# Minibinder changes against a Mor transcription activator domain-containing protein

The target is a Mor transcription activator domain-containing protein from Pseudomonadota.

Target sequence: MSEDQNNFAFEEDFDQLLNNLSDVTDDRALAMSRFKEHLWALVLITERRLNEEGMKGKQAYQLACRLIAEIAHYQGGECRYLPRGDKLKQELRDIQMFRLWHEKSWPVDRIHKEYCPELNTIQVYKILRIKRKEYLAKIQPTLL

Starting minibinder: QSLSQRIMKVAYETWALAQADNYRRKGDDDSADKILKLGKKADKGDSRDDLIDFGKKMAKDSKNPSLSVIMQRVLILAQ

Predicted starting complex, target first:
Amino acid sequence: MSEDQNNFAFEEDFDQLLNNLSDVTDDRALAMSRFKEHLWALVLITERRLNEEGMKGKQAYQLACRLIAEIAHYQGGECRYLPRGDKLKQELRDIQMFRLWHEKSWPVDRIHKEYCPELNTIQVYKILRIKRKEYLAKIQPTLL
Amino acid sequence: QSLSQRIMKVAYETWALAQADNYRRKGDDDSADKILKLGKKADKGDSRDDLIDFGKKMAKDSKNPSLSVIMQRVLILAQ
Repeated sequence: MSEDQNNFAFEEDFDQLLNNLSDVTDDRALAMSRFKEHLWALVLITERRLNEEGMKGKQAYQLACRLIAEIAHYQGGECRYLPRGDKLKQELRDIQMFRLWHEKSWPVDRIHKEYCPELNTIQVYKILRIKRKEYLAKIQPTLL
Repeated sequence: QSLSQRIMKVAYETWALAQADNYRRKGDDDSADKILKLGKKADKGDSRDDLIDFGKKMAKDSKNPSLSVIMQRVLILAQ
């Protein structure tokens, strides 16, 4: 059990990633305003490439946004055009924190220690409360 | 090839395009051309191992993180 087993887990995690992105990139015009022009061009190119490889619809667009946000994050310390990527990275972190708490039933101490140790416990509780409010607002009957 | 393998291929191509754009903005067209050539090789490899090996080589040729590190962060966020 080695790097090969770890690599297989990454493929399954892509499916879970796609399921978690829908709320972050639901508004194309808003996303366009949050990415710098050259990063937005990369999102559109990536979406087209994903379409050509068989991924259709909103999923391709959402994954393209996520890929470019992660690439922008790794370049952020070396490149001035990335500040919008930092905000998107924070949003993605906060969404995953809420998923660990709400869907996987992780206690706050575990989320803090194993996922976001750079935050303090007060920040973790605040983020989870904000995300819970957003989640409840999205499942209200008026959205049907 | 699986949908996941095709997604990884696109992720590598996207990384190469992003790096080339960064080099051109710094005025280093030679490095941009080199990165794009290496990105074209990813279109010939269909296996995950080929893509990982290519990402390690590109990390060695640049100061940026490897593609595998970038994709690992994305996958961790999905858990």

Every structure and binding outcome here comes from computation rather than experiment.

## Helix 1 near the target's Arg49 and Leu67

The short version for E13L: likely no change in binding. In the starting design, which serves as the first template, Glu13 of helix 1 forms a salt bridge with the target's Arg49. Leucine packs against that arginine instead, while the binder's Asp43 takes up a salt bridge with it and Asn22 meets the target's Cys79. These gains may offset the lost charge pair. The template keeps Glu13.

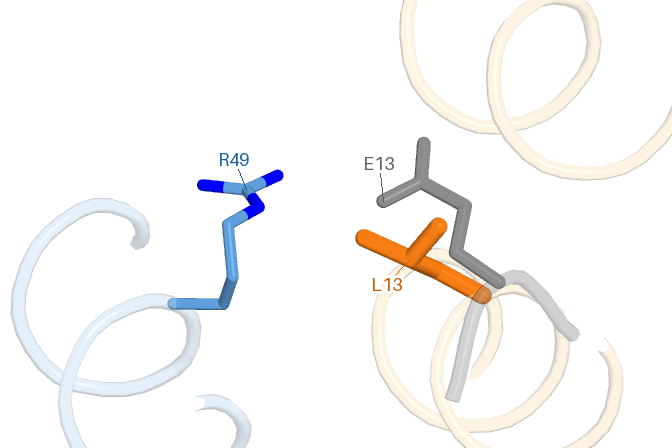
E13L beside the target's Arg49, with the old side chain in gray, the new one in orange and target residues in blue. The close-ups each come from a single predicted structure, whose polar contacts are dashed; the text counts only contacts that most of the models share.

Should S4W+A11S be made, recognition of the target is predicted to deteriorate sharply. In the template's helix 1, Ser4 just grazes the target's Glu11, and Ala11 its Leu67. The mutant cannot be placed reliably, so its contacts are unknown. Tryptophan may be too bulky, or serine's hydroxyl may be unwelcome beside a leucine.

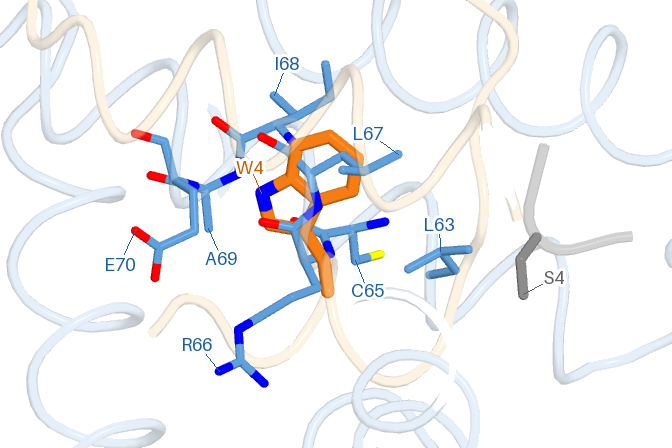
S4W overlaid on the template's pose, with target residues Leu63 and Cys65 through Glu70.

## Helix 4 and the contacts around it

On this prediction, Q19L+R48L+L77V+Q79K would make binding weaker. The binder's Gln19 and Gln79 hydrogen bond to the target's Gln75 and Asp13 respectively, while Arg48 rests on the target's Phe10 and Leu77 on its Arg66. No dependable pose emerges for the mutant. Leucine cannot supply Gln19's side-chain hydrogen bond, and valine favors a helix less than leucine does, but neither cost is isolated.

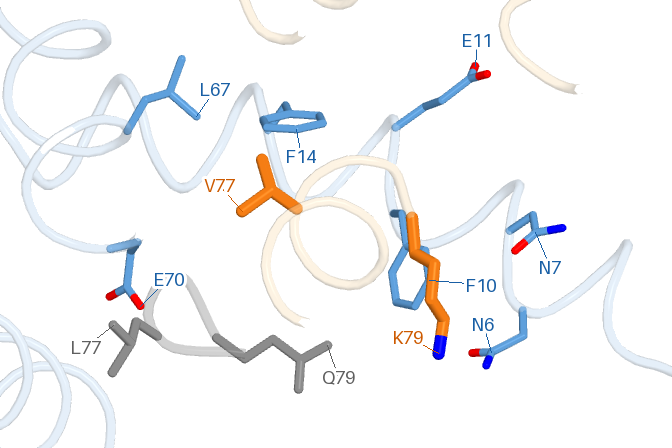
L77V and Q79K overlaid on the template's pose, with target residues including Phe10, Phe14, Leu67 and Glu70.

The T14F+L77F mutant is predicted to be a much weaker binder than the template. The binder's Thr14 hydrogen bonds to the target's Thr46 and nestles against its Ile68 and Ile71. Phenylalanine has no hydroxyl and probably overfills that space. A second ring replaces the binder's Leu77 beside the target's Arg66, and with the pose uncertain, either could be responsible.

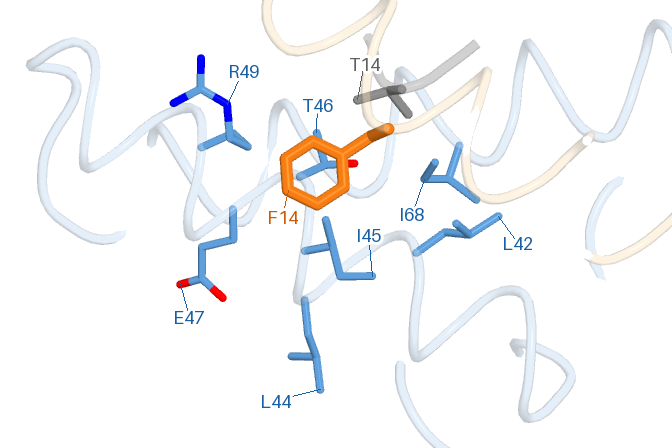
T14F overlaid on the template's pose, with target residues including Leu42, Ile45, Thr46 and Ile68.

The short version for M8K+L17I+I52L+V69K: likely worse binding. Of these binder residues, only Val69 in helix 4 makes a firm contact, with the target's Tyr74. Leu17 brushes the target's Leu42 and Ile45, while Met8 and Ile52 have no consistent partner. The mutant's placement is unresolved. Trading hydrophobic residues for lysines could disturb either the interface or the binder's own packing.

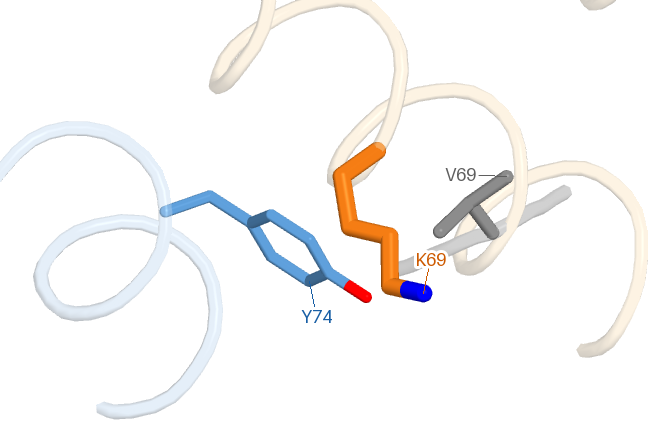
V69K overlaid on the template's pose, next to the target's Tyr74.

Should R73I+Q79F be made, recognition is expected to deteriorate. The binder's Arg73 forms a salt bridge with the target's Glu70 and lies against its Tyr74, though close to its like-charged Lys89. Isoleucine would remove that repulsion along with the salt bridge, and phenylalanine cannot reproduce Gln79's hydrogen bond to the target's Asp13. The polar losses may dominate, but there is no trustworthy pose to confirm it.

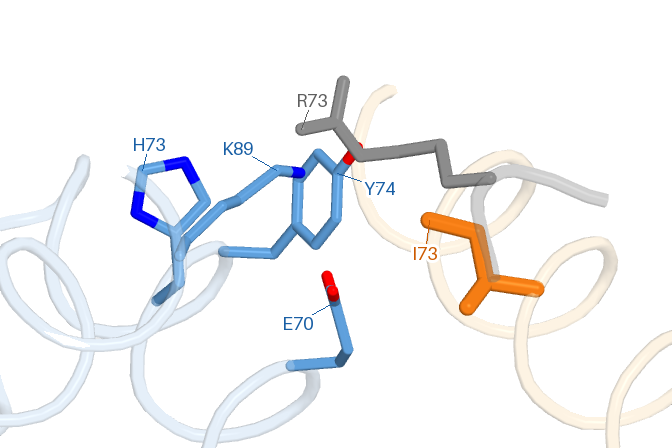
R73I with the target's Glu70, His73, Tyr74 and Lys89.

On this prediction, V10A+R73H+L77A+A78P would make binding far weaker. Alanines shorten the binder's Val10, which packs against the target's Arg49 and Leu50, and Leu77, which meets its Arg66. Histidine is a shorter, mostly neutral substitute for Arg73 opposite the target's Glu70. Proline may break helix 4 at Ala78, near the target's Asp13, Gln16 and Leu17. The mutant has no settled pose, and the causes cannot be separated.

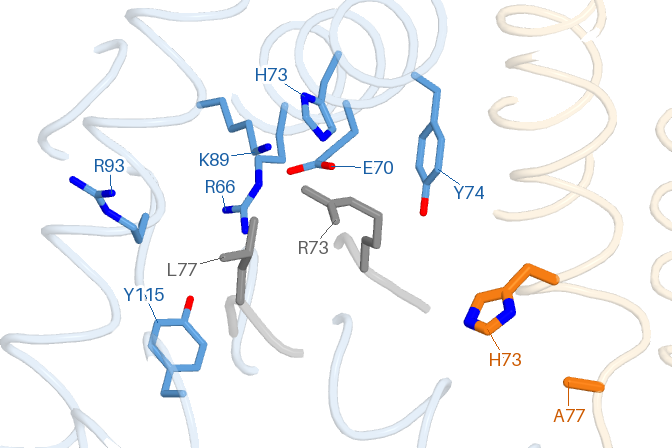
R73H and L77A overlaid on the template's pose, with target residues including Arg66, Glu70, Tyr74 and Lys89.

The N22Y+L77A mutant is a stronger predicted binder than the template, and replaces it. Asn22 in helix 1 only skims the target's Gln75, Cys79 and Tyr81, whereas the larger tyrosine packs against Cys79. Ala77 still reaches the target's Arg66.

The pose shifts: the binder's Thr14 moves from the target's Ile68 to Leu67, and Ala78 settles on the target's Leu63. In exchange, the binder's Val69 leaves the target's Tyr74, and Arg73 nears the like-charged Arg66 of the target. A smaller residue 77 may let helix 4 reseat, though the credit belongs to the pair.

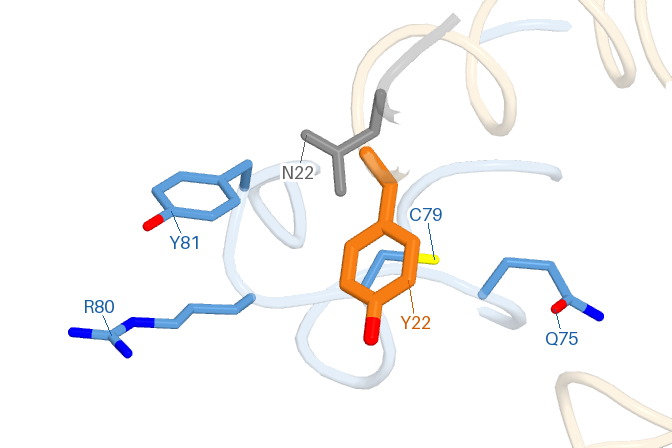
N22Y with the target's Gln75, Cys79, Arg80 and Tyr81.

## The ends of helix 1 and the neighboring loops

The short version for L3R+R6Y+R25V+N64L: likely much worse binding. The binder's Arg3 gains a hydrogen bond to the target's Gln59, where leucine hardly made contact. Tyr6, however, only packs against the target's Glu53 and Met55, giving up Arg6's salt bridge and backbone hydrogen bond to Glu53. Val25 loses arginine's contact with the target's Tyr81.

In the binder's loop, Leu64 touches the target's Gln75 but forfeits asparagine's hydrogen bonds to its Glu78 and Tyr74 backbone. The binder's Leu17 also leaves the target's Leu42 and Ile45. Nonpolar contact seems a poor exchange for these polar anchors.

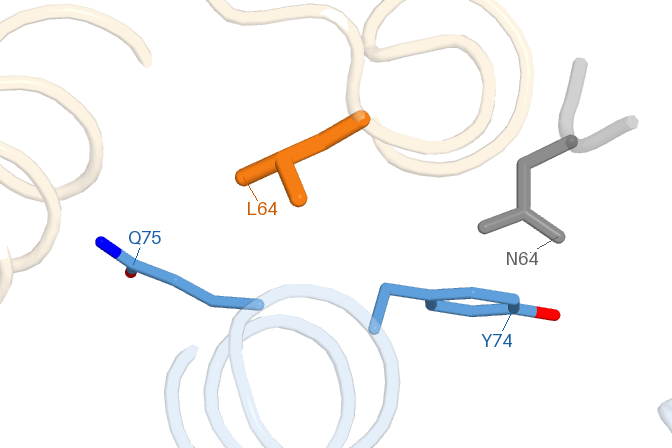
N64L with the target's Tyr74 and Gln75.

Should L3M+W15Y+S47T+V74I be made, recognition is predicted to improve, and this mutant becomes the template. Flexible Met3 reaches the target's Gly54, Tyr15 keeps tryptophan's contact with its Ile71, and Thr47, like serine, stays clear of the interface. The slightly longer Ile74 retains the target's Leu63 and Leu67 and trades its Glu70 for Arg66.

The binder's Ala18 backbone and Gln19 both gain hydrogen bonds to the target's Gln75, although Val10 and Leu17 lose contact with the target's Glu53 and Ile45 respectively. These conservative changes may refine the fit, but none is tested alone.

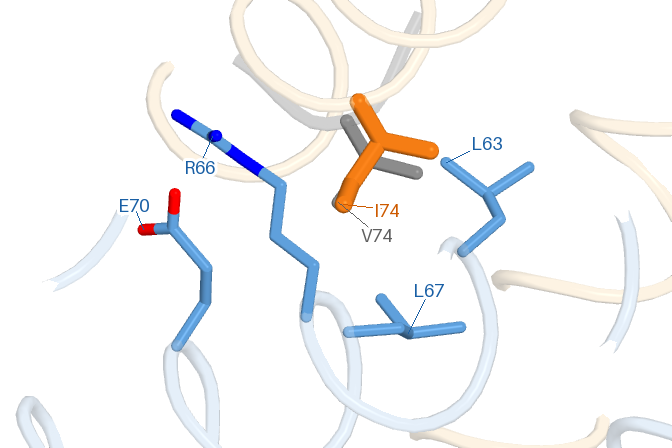
V74I with the target's Leu63, Arg66, Leu67 and Glu70.

## Helices 1 and 4 along the target's Leu63 to Gln75

On this prediction, Y15R+Y22I+I70M+A77L would make binding much weaker. The binder's Tyr15 covers the target's Ile71, Tyr22 now rests on its Gln75, and Ile70 lies against its Glu70, Ile71 and Tyr74. Ala77 lightly touches the target's Leu63 and Arg66. The mutant's pose is too uncertain to read. Putting a charge against Ile71, removing both rings or restoring bulk at position 77 could each cost something.

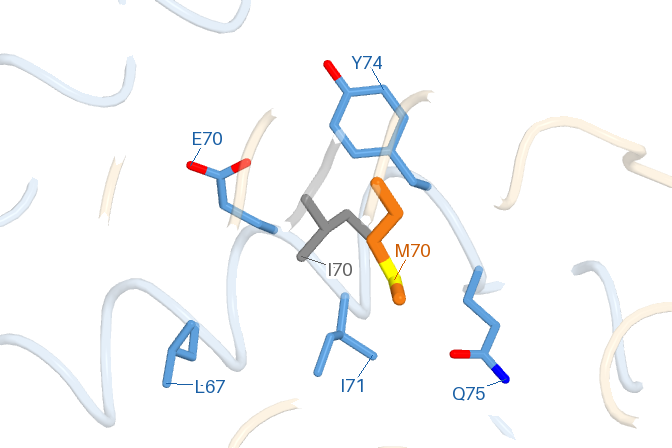
I70M with the target's Leu67, Glu70, Ile71, Tyr74 and Gln75.

The I70L+A77R mutant is expected to bind far more weakly than the template. Leu70 keeps only the target's Tyr74, losing Glu70 and Ile71. Arg77 forms a salt bridge with the target's Asp13, but the pose shifts. The binder's Ile7 moves from the target's Leu63 to Phe14, Thr14 moves from the target's Leu67 to Ile68, and Gln19 stops packing on the target's Gln75. The new charge pair apparently cannot make up for the altered packing.

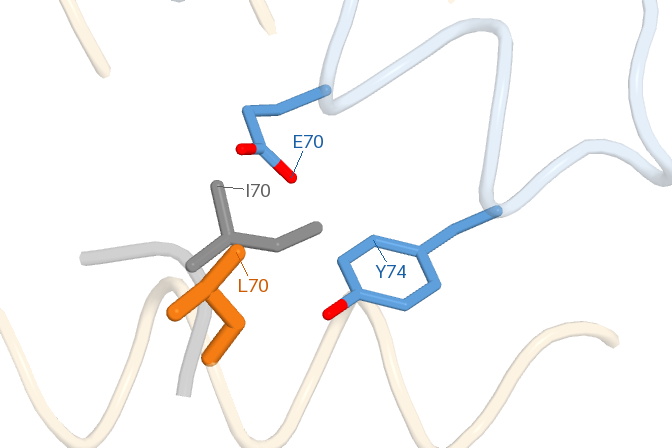
I70L with the target's Glu70 and Tyr74.

The short version for A11K+E13Q: likely much worse binding. Lys11 still touches the target's Leu67, but brings a long, charged side chain to a nonpolar spot. Gln13 reduces the salt bridge with the target's Arg49 to a hydrogen bond. The binder's Ile7 loses the target's Leu63, and both Ile70 and Arg73 lose packing on its Glu70. Since E13L was neutral on the starting design, lysine is the likelier cause, though this remains an inference.

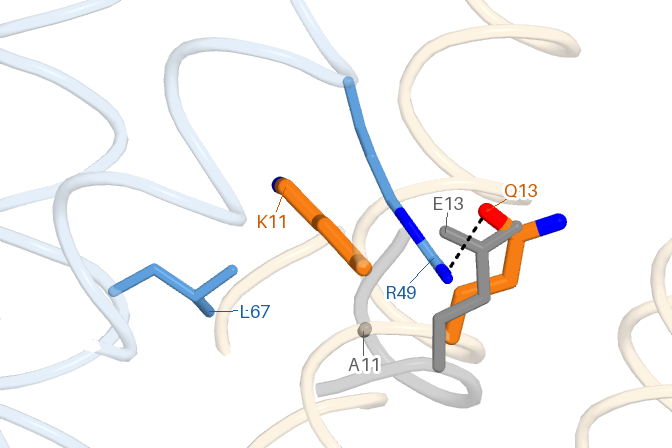
A11K and E13Q with the target's Arg49 and Leu67.

Should S66A be made, recognition is predicted to improve, so it is carried into the template. Serine and alanine at this helix 4 position both pack against the target's Tyr74. Alanine is less polar and favors a helix, which may steady this segment. The neighboring Asn64 gains a hydrogen bond to the Tyr74 backbone, and the binder's Tyr22 reaches the target's Gly76. Meanwhile, the binder's Gln19 loses its hold on the target's Gln75 and Ile70 leaves the target's Ile71, so contacts alone do not fully explain the gain.

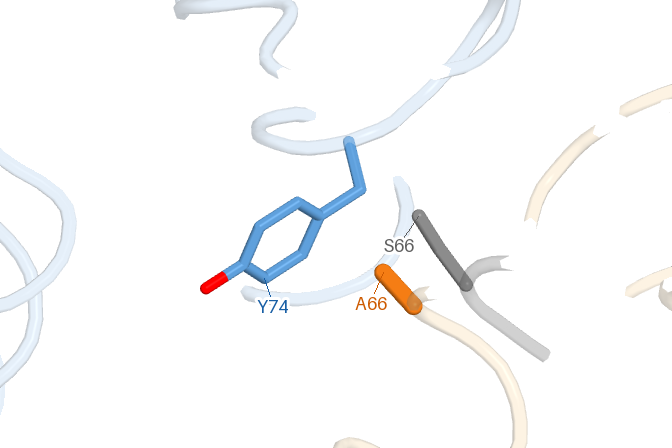
S66A next to the target's Tyr74.

On this prediction, V10M+A11L would make binding far weaker. In the template, Val10 fits against the target's Arg49 and Leu50, and Ala11 against its Leu67. Both replacements stay hydrophobic but are larger, and no credible pose results. They may prop helix 1 away from the target.

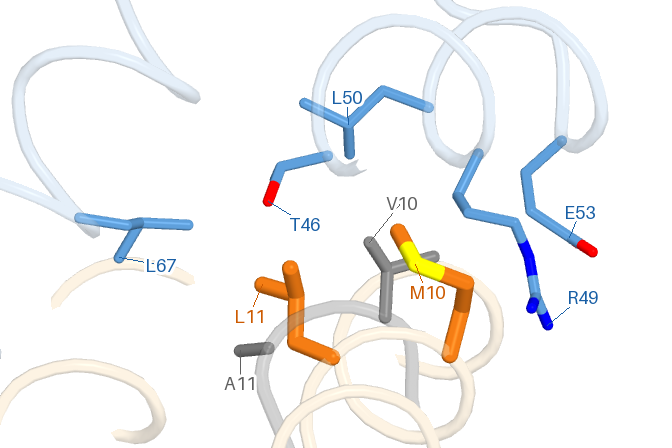
V10M and A11L with the target's Thr46, Arg49, Leu50, Glu53 and Leu67.

The A11N+A18Y+Q19T+P65H mutant is a much weaker predicted binder than the template, and its placement is unclear. Asparagine puts a polar group beside the target's Leu67, and tyrosine adds bulk where the Ala18 backbone hydrogen bonds to its Gln75. The binder's Gln19 now makes only glancing contact and Pro65 nothing steady, so the first two changes are the more obvious suspects.

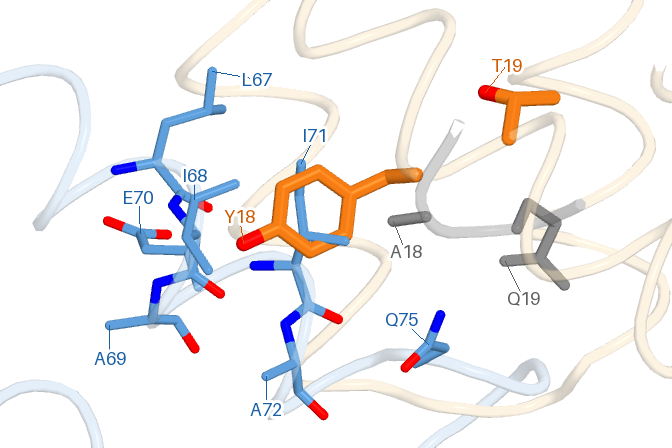
A18Y and Q19T overlaid on the template's pose, with target residues Leu67 through Ala72 and Gln75.

## What the target wants

The best design is the S66A template, which carries L3M+W15Y+N22Y+S47T+S66A+V74I+L77A. It is predicted to bind far better than the start, with a confidently modelled interface.

Final sequence: QSMSQRIMKVAYETYALAQADYYRRKGDDDSADKILKLGKKADKGDTRDDLIDFGKKMAKDSKNPALSVIMQRILIAAQ

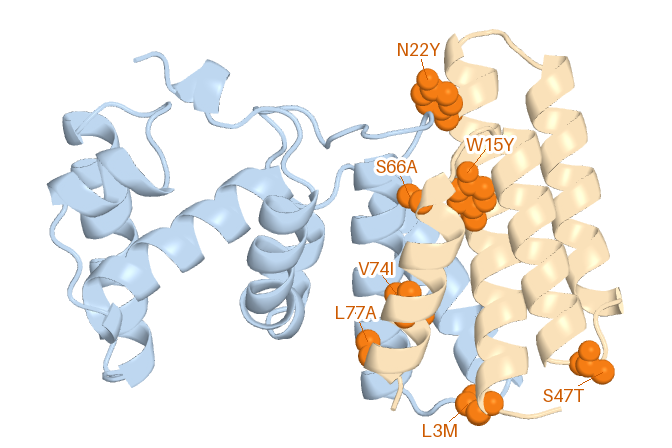
The final complex, with the target in pale blue, the binder in pale orange and side chains that differ from the start as orange spheres.

The predictions favor close, mostly nonpolar packing by helices 1 and 4. The binder's Ile7, Ala11, Ile74 and Ala78 cover the target's Leu63 and Leu67. Val10 fits against the target's Leu50, and Thr14 offers a hydroxyl to its Thr46. Aromatic side chains suit binder positions 15 and 22, facing the target's Ile71 and its Gln75 loop. Against the target's Tyr74, the preferred binder residues are Ile70 and Ala66, the latter being the only gain traced to a single change.

Polar anchors surround this packing. The binder's Arg6 pairs with the target's Glu53, and Arg73 with its Asp15 and Glu70. Asn64 bonds to the target's Tyr74 backbone, and Asp21 and Arg25 to its His38. The binder's Glu13 pairs with the target's Arg49 but looks replaceable.

The predictions disfavor added bulk at binder positions 10, 14, 18 and 77, any tested replacement of Ala11, and giving up Arg6, Asn64 or Arg73. Each of these warnings rests on mutants with several changes, so it identifies a likely risk rather than an isolated cause.